The target was the C4-dicarboxylate transport transcriptional regulatory protein DctD from Burkholderiaceae, or possibly one domain of it. Its site comprised a helical face bearing hydrophobic residues and two arginines, together with a nearby loop and the start of another helix.

Target sequence: MPNLIVIIEDDAGLRRAVERLLSVAGFVARSFGSAEEPGAVESASAADCLILDMQLPGLSGFAFYETLGAPRPPVVFTTAFDSAATREAVERAGPHAALIKPFLGMALLDAVRNATRGPP

Starting minibinder, 90 residues: MSKLIKELKNINLKGMKDYKEYAEKFKEVYEIFKSEEYSKEEKEEILELVKKHSLYIAAHHPIGKDSKSFEKLDDILEAIFDTLEEEINQ

This is the structural model for those sequences.
Amino acid sequence: MPNLIVIIEDDAGLRRAVERLLSVAGFVARSFGSAEEPGAVESASAADCLILDMQLPGLSGFAFYETLGAPRPPVVFTTAFDSAATREAVERAGPHAALIKPFLGMALLDAVRNATRGPP
Amino acid sequence: MSKLIKELKNINLKGMKDYKEYAEKFKEVYEIFKSEEYSKEEKEEILELVKKHSLYIAAHHPIGKDSKSFEKLDDILEAIFDTLEEEINQ
């Protein structure tokens, strides 16, 4: 049974690229342009892994993740900025949870595969 | 072996450097795809070959860079995938 990966990313081209990569790699992908888009919360709550852009208009990716309540799905954050604040937020989310844009598709797949393998 | 399957097997993605080159190659692929009819077995092989190439490109090229060129490639791949998946998985 394929894992559901939910992506929130406001750049339409990047969103399509990530969705395509996940689909051809064998995941079911659902993507949204903003955290406020209808269905985003419900899909994210049901996902096996989230890919969240930290720089979203409106509610940031980290803030959105915090709204989901426990237990939360595993998350991979994406960001255009490599700053101390960004690194701290990523460290709070987990050691394999962040990618700096632009990233290799292999790095994204590795992160998602690790997140969906289940607990050690 | 169909002309398209031969073309797909001979693509050298390692010799290409960006999404523009990928899009140009797959535009040629798409013209061949539209020009012929395929058996179910050929459709399945074409689908697998195109998936393999799509995965290679996405896995070995930076995402978040040159998104407009990727969009052109993706439109072509989507047209091929949607046609084949619908016909194979009836």

Binder helix 3 and the following loop lay against the hydrophobic part of the site, while helix 4 presented acidic side chains to target Arg16 and Arg20. Each mutant was made from, and compared with, the best design up to that point, termed the baseline. All structures and outcomes were computational predictions, and none was tested experimentally.

In the Ser54Thr mutant, the binder's predicted hold on the target was much stronger. Ser54, in helix 3, had only grazed target Arg20 and Val24, whereas threonine packed against both. Its added methyl group presumably filled a small gap at the interface. This mutant became the baseline.

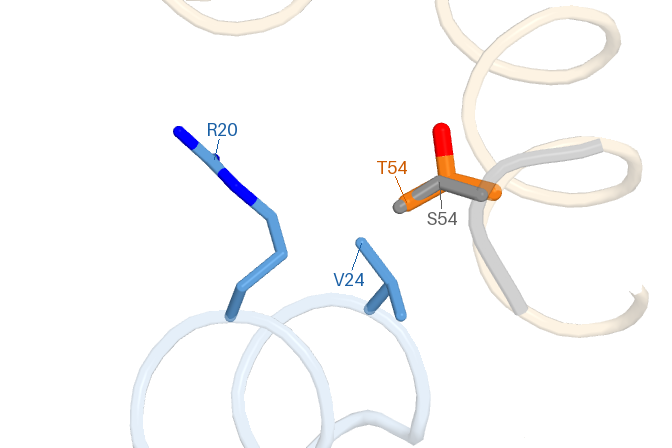
Ser54Thr beside target Arg20 and Val24, with the old side chain in gray, the new one in orange and target residues in blue. Each close-up shows one of several predicted models, with close polar atoms joined by dashes; the text goes by what most predictions agree on, which may be fewer bonds.

Met16Phe with Val50Met appeared to have little effect on modelled binding. Neither binder position, one in a loop and the other in helix 3, kept a steady contact with the target before or after replacement. The baseline was retained.

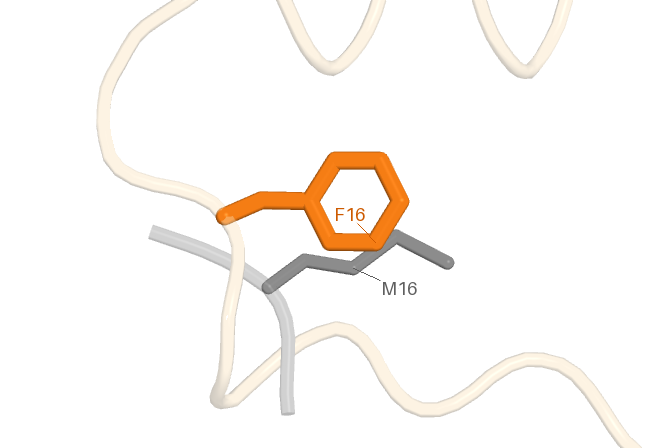
Met16Phe, with no target residue near enough to be drawn.

Lys51Glu with Ile63Gln was predicted to be highly unfavorable and was dropped. Lys51, in helix 3, had lightly touched target Val24. Loop residue Ile63 had nestled against target Leu14, Phe103 and Gly105, with a backbone hydrogen bond to Phe103. The mutant could not be placed reliably on the target. A polar amide plausibly suited this hydrophobic hollow poorly, although the charge reversal may also have contributed.

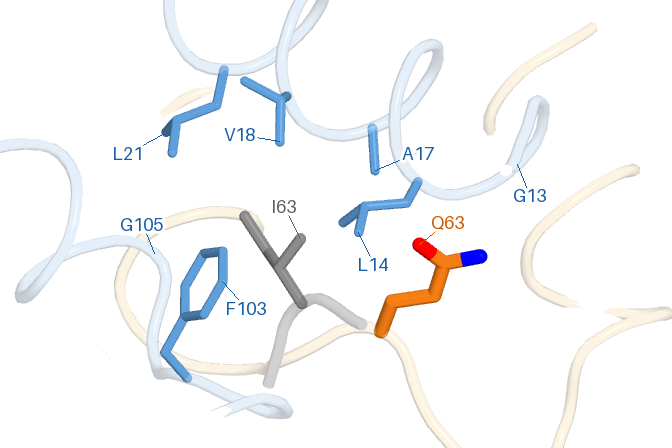
Ile63Gln, superposed on the baseline pose, with target Gly13, Leu14, Ala17, Val18, Leu21, Phe103 and Gly105.

When Lys20Gln and Lys27Glu were introduced into binder helix 2, predicted binding weakened, and neither was kept. Both positions lacked stable target contacts in either form. Binder Thr54 lost its packing against target Val24, but the contacts did not explain how the replacements brought this about.

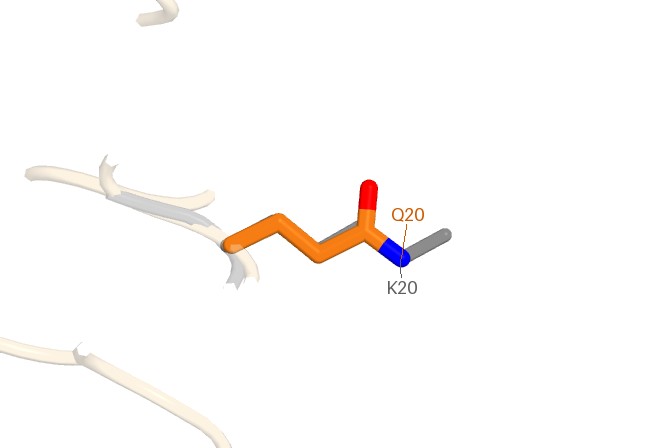
Lys20Gln, with the baseline binder superposed on the mutant pose and no target residue within drawing range.

Lys65Ala with Phe81Leu probably left the binder less tightly bound, according to the prediction. Loop residue 65 gave up its contact with target Pro102. In helix 4, Phe81 had spanned target Arg20 and Val24, whereas leucine reached only Arg20. Either loss of packing could have been responsible, and the baseline stood.

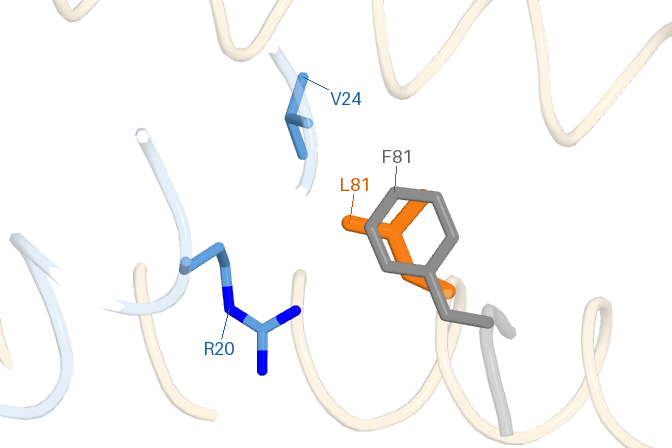
Phe81Leu beside target Arg20 and Val24.

In the Ala59Leu and Phe70Leu double mutant, the computed hold was weaker, and the pair was discarded. Leu59, in helix 3, still touched target Met106 but lacked alanine's backbone hydrogen bond to it, while Leu70, in helix 4, stayed against target Ala17. Binder Asp74 exchanged its salt bridge with target Arg16 for a hydrogen bond to the target Ala17 backbone, and binder Leu77 met target Arg20. The cost could not be assigned to either replacement.

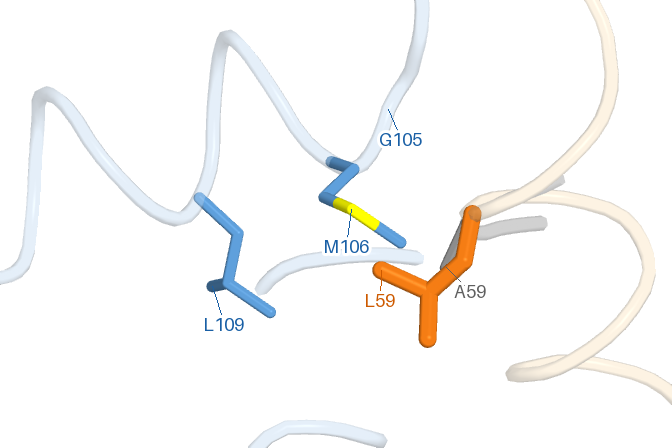
Ala59Leu beside target Gly105, Met106 and Leu109.

Lys43Leu with Ala58Leu, both in helix 3, appeared to improve modelled binding greatly. Ala58 had packed against target Leu21, and leucine extended that contact to target Arg20, whose aliphatic stem can accommodate a nonpolar neighbor. Position 43 had no lasting target contact with either residue. The gain therefore plausibly arose at position 58, although this mutant did not separate the two. Both replacements entered the baseline.

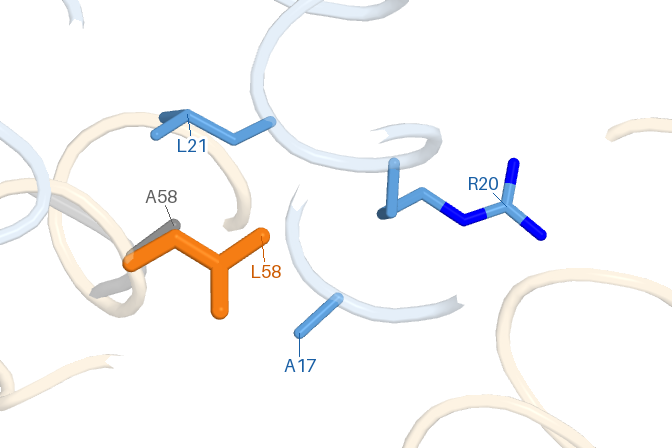
Ala58Leu beside target Ala17, Arg20 and Leu21.

Phe70Arg with Phe81Ala was computed to be strongly unfavorable and was rejected. Phe70 had covered target Arg16, Ala17 and Arg20, whereas arginine only hydrogen-bonded to the backbone of target Gly13. Ala81 lost target Val24 and scarcely reached Arg20. Binder Asp74 lost both its salt bridges to the target arginines, and binder Asp66 approached the like-charged target Asp11. Reduced packing and added positive charge near the arginines may both have mattered.

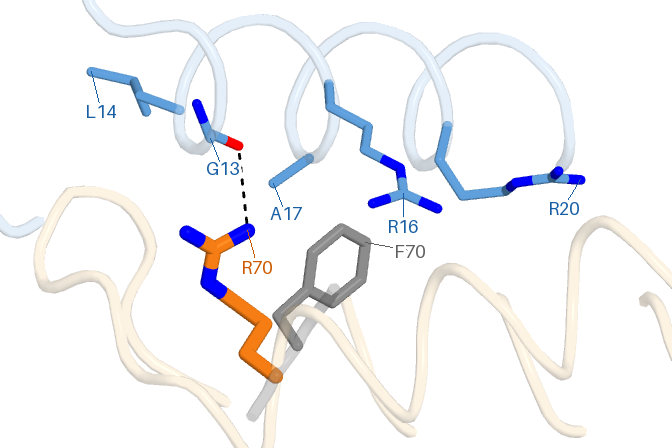
Phe70Arg with target Gly13, Leu14, Arg16, Ala17 and Arg20.

Introducing Thr54Ile and His61Tyr weakened predicted binding, so the baseline was unchanged. Ile54 kept threonine's contacts with target Arg20 and Val24. In the loop, Tyr61 lost histidine's backbone hydrogen bond to target Gly105 and merely brushed target residues 103 to 105. Binder Leu55, Glu78 and Phe81 also lost contacts while Pro62, Ser67 and Glu71 gained others, suggesting a shift to a poorer overall fit.

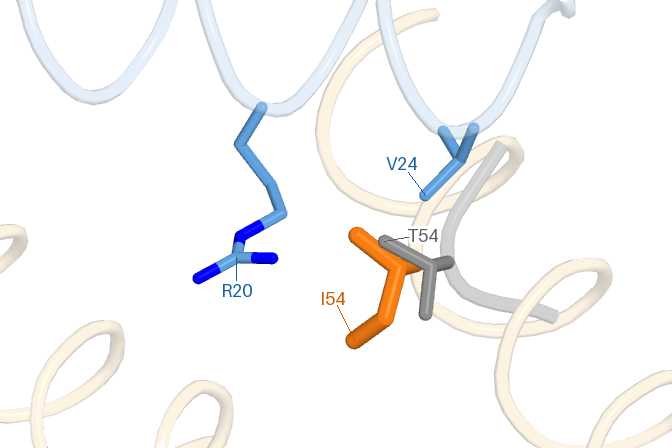
Thr54Ile beside target Arg20 and Val24.

Phe70Val with Phe81Asp probably loosened the modelled complex and was not retained. Val70 reached target Ala17 but neither arginine, and Asp81 traded packing against target Arg20 and Val24 for a salt bridge with Arg20. Binder His61 and Ile63 both lost contact with target Gly105. New interactions, including a salt bridge from binder Glu71 to target Arg16, apparently did not make up for these losses.

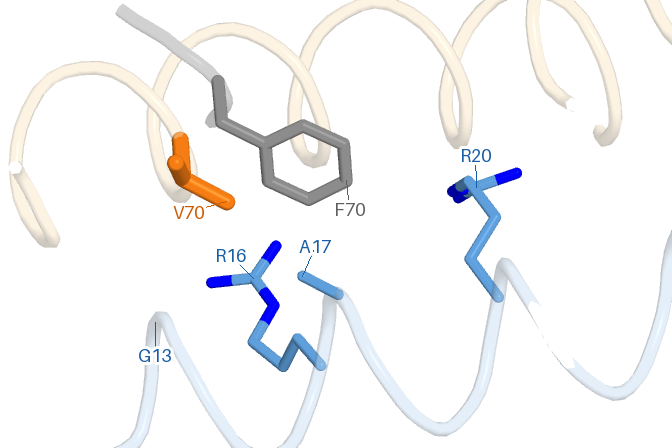
Phe70Val with target Gly13, Arg16, Ala17 and Arg20.

In the mutant carrying Leu58Phe and Glu78Arg, the predicted hold was far weaker, and the baseline stood. Phe58 still lay against target Arg20 and Leu21 and added a backbone hydrogen bond to target Gly105. In helix 4, however, the Glu78 salt bridge with target Arg16 gave way to two neighboring positive charges. Repulsion was a likely cause, though crowding by the ring could not be excluded.

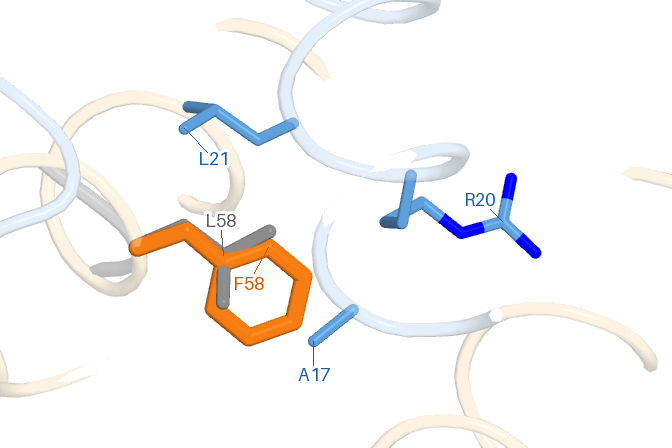
Leu58Phe beside target Ala17, Arg20 and Leu21.

Lys51Arg with Ile63Val appeared to leave computed binding about the same and was not carried forward. Arginine, like lysine, rested on target Val24. Val63 preserved the packing against target Leu14, Ala17 and Phe103 and the backbone hydrogen bond to Phe103, gaining Val18 while losing Gly105. These conservative replacements seemed to retain the chemistry that mattered.

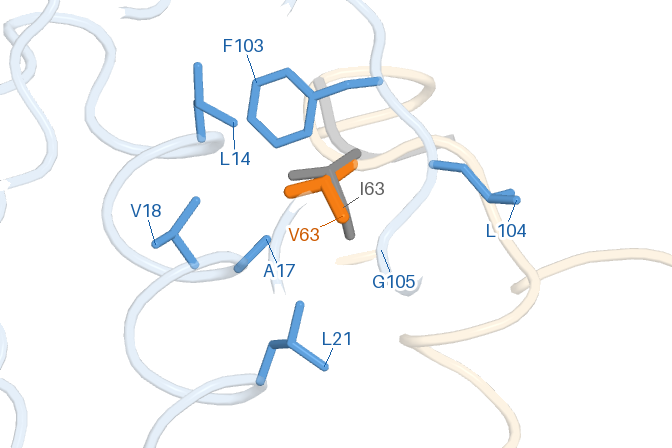
Ile63Val with target Leu14, Ala17, Val18, Leu21, Phe103, Leu104 and Gly105.

Leu55Pro with Phe70Leu was predicted to be very unfavorable and was discarded. Leu55 had contacted target Val24 and Ala25, and Phe70 target Arg16, Ala17 and Arg20, but no dependable arrangement emerged for the mutant complex. Proline lacks the amide hydrogen needed for helical hydrogen bonding and may have distorted helix 3, although it was not tested alone.

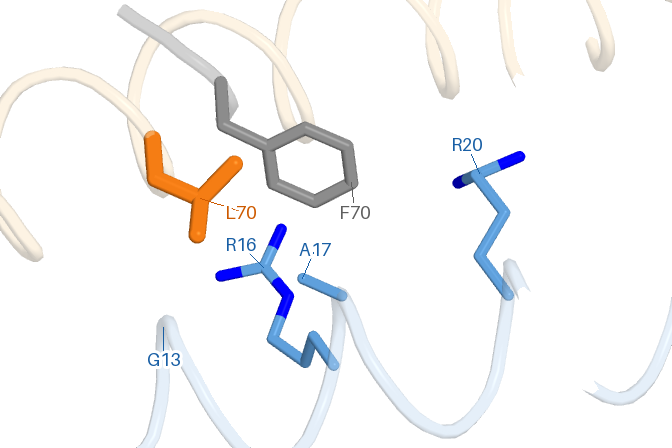
Phe70Leu, from the double mutant with Leu55Pro, near target Gly13, Arg16, Ala17 and Arg20.

When Ala59Phe and Lys65Ser were introduced, predicted binding stayed about the same, as did the baseline. Phe59 spread over target Leu21, Gly105, Met106 and Leu109 but lost the backbone hydrogen bond to Met106, while Ser65 remained against target Pro102. Binder Pro62, Ser67 and Glu71 gained contacts as Leu55, His61 and Ile63 lost some, so the changes may have cancelled out.

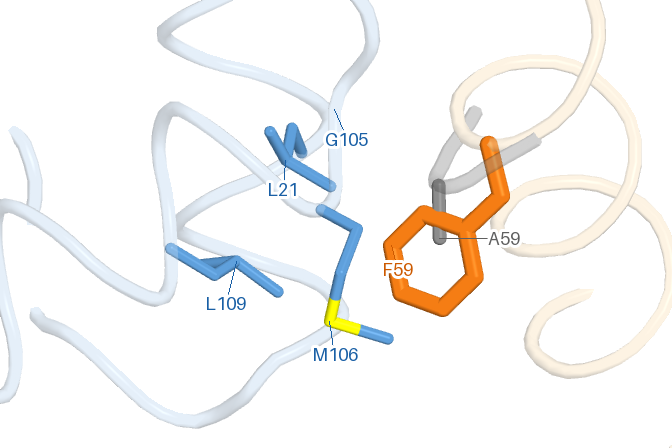
Ala59Phe with target Leu21, Gly105, Met106 and Leu109.

Lys51Leu with Glu71Asp probably left the binder far less tightly bound in the model, and the pair was rejected. Leu51 maintained the contact with target Val24. In helix 4, Glu71 had only skimmed target Gly13 and Arg16, whereas aspartate formed a salt bridge with Arg16. These contacts did not account for the large decline.

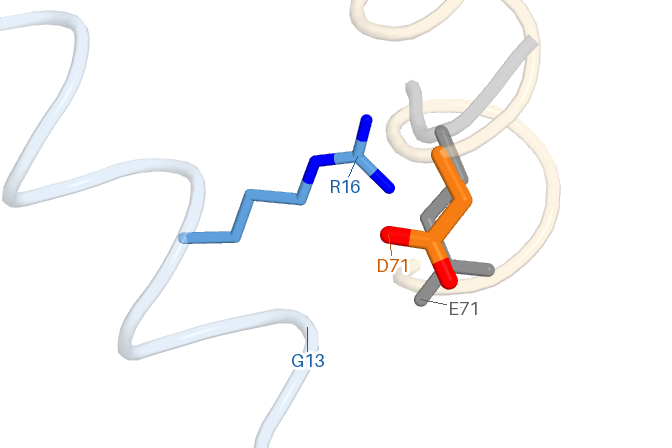
Glu71Asp beside target Gly13 and Arg16.

In the Phe70Trp mutant, the predicted hold was essentially unchanged. Tryptophan covered target Arg16, Ala17 and Arg20 as phenylalanine had, and binder Glu71 settled against target Gly13. The larger ring seemed to fit without adding much, and Phe70 was retained.

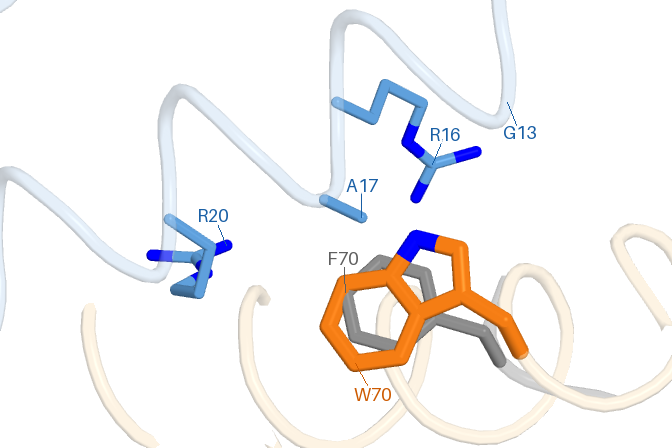
Phe70Trp with target Gly13, Arg16, Ala17 and Arg20.

Phe70Leu alone appeared to have no appreciable effect on modelled binding and was not adopted. Leucine kept target Ala17 but lost both arginines. Possibly in compensation, binder Glu71 formed a salt bridge with target Arg16 and binder Ser67 a hydrogen bond with target Asp11. The backbone bond to target Gly105 passed from binder His61 to Ala59. This tolerance implicated proline in the decline of the Leu55Pro double mutant, which shared this baseline.

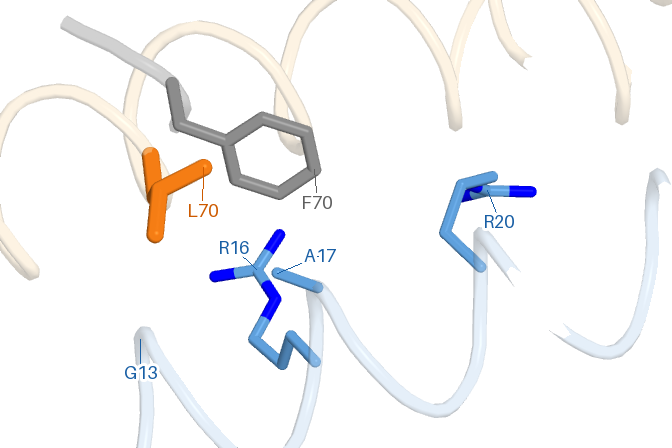
The single replacement Phe70Leu with target Gly13, Arg16, Ala17 and Arg20.

Pro62Val with Ile63Pro was computed to be favorable. In the binder loop, Pro62 had leaned on target Leu104, whereas valine met target Pro102 and Phe103. Pro63 kept target Leu14, Phe103 and Gly105, gave up Ala17 and added Val18 and Leu104. The backbone hydrogen bond to target Phe103 disappeared, as did the salt bridge from binder Glu78 to target Arg16. A better-fitting loop presumably outweighed those losses, and the pair joined the baseline.

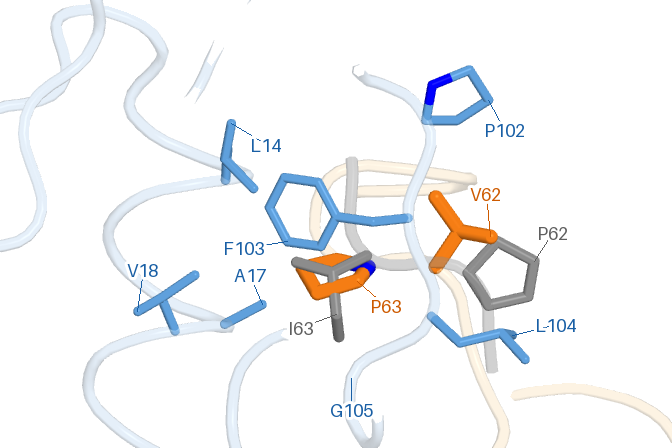
Pro62Val and Ile63Pro with target Leu14, Ala17, Val18 and Pro102 to Gly105.

When Leu58Ala and Val62Leu were introduced, predicted binding weakened sharply, and neither was kept. Ala58 retained target Leu21 but no longer reached Arg20, while Leu62 added target Leu104 to valine's contacts. Binder Lys51 lost target Val24, and binder Pro63 lost target Val18. The result agreed with an important role for Leu58, although position 62 may have shared in the cost.

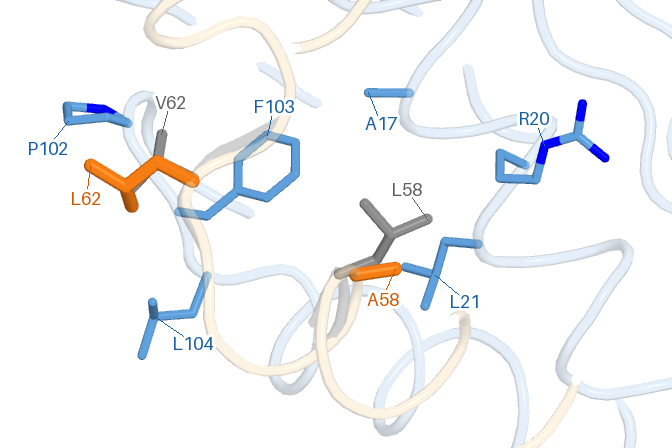
Leu58Ala and Val62Leu with target Ala17, Arg20, Leu21 and Pro102 to Leu104.

The best design overall carried Lys43Leu, Ser54Thr, Ala58Leu, Pro62Val and Ile63Pro. It was predicted to bind far better than the starting design, and its interface was modelled with confidence.

Final sequence: MSKLIKELKNINLKGMKDYKEYAEKFKEVYEIFKSEEYSKEELEEILELVKKHTLYILAHHVPGKDSKSFEKLDDILEAIFDTLEEEINQ

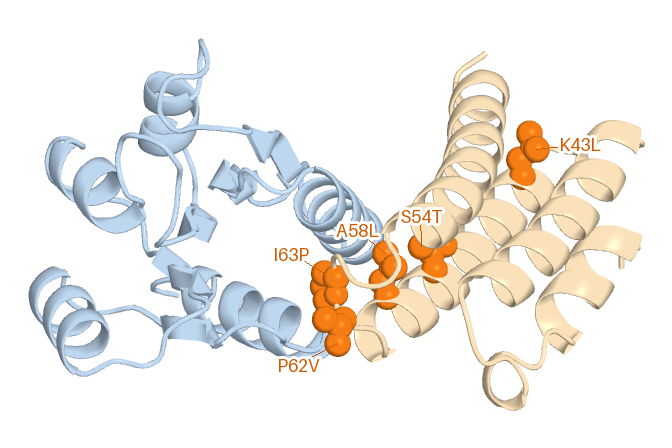
The final complex, with the target in pale blue, the binder in pale orange and side chains differing from the start as orange spheres.

Taken together, the predictions favored closely fitted nonpolar packing flanked by acidic residues. On binder helix 3, they favored threonine at 54 and leucine at 58 which, with Leu55, covered target Arg20, Leu21, Val24 and Ala25. In the loop, they favored compact hydrophobic residues, best of all Val62 with Pro63, against target Leu14, Val18 and Pro102 to Gly105. Binder Ala59 and His61 supplied backbone hydrogen bonds to target Met106 and Gly105. On helix 4, the preferred design kept Phe81 across target Arg20 and Val24, with Glu71, Asp74 and Asp75 facing the target arginines, while position 70 accepted phenylalanine, tryptophan or leucine.

The predictions disfavored mutants with arginine at binder position 70 or 78, glutamine at 63, proline within helix 3 or a smaller residue at 81, although each was seen only alongside a second replacement. Neither a larger side chain nor a new salt bridge was in itself a reliable sign of better predicted binding.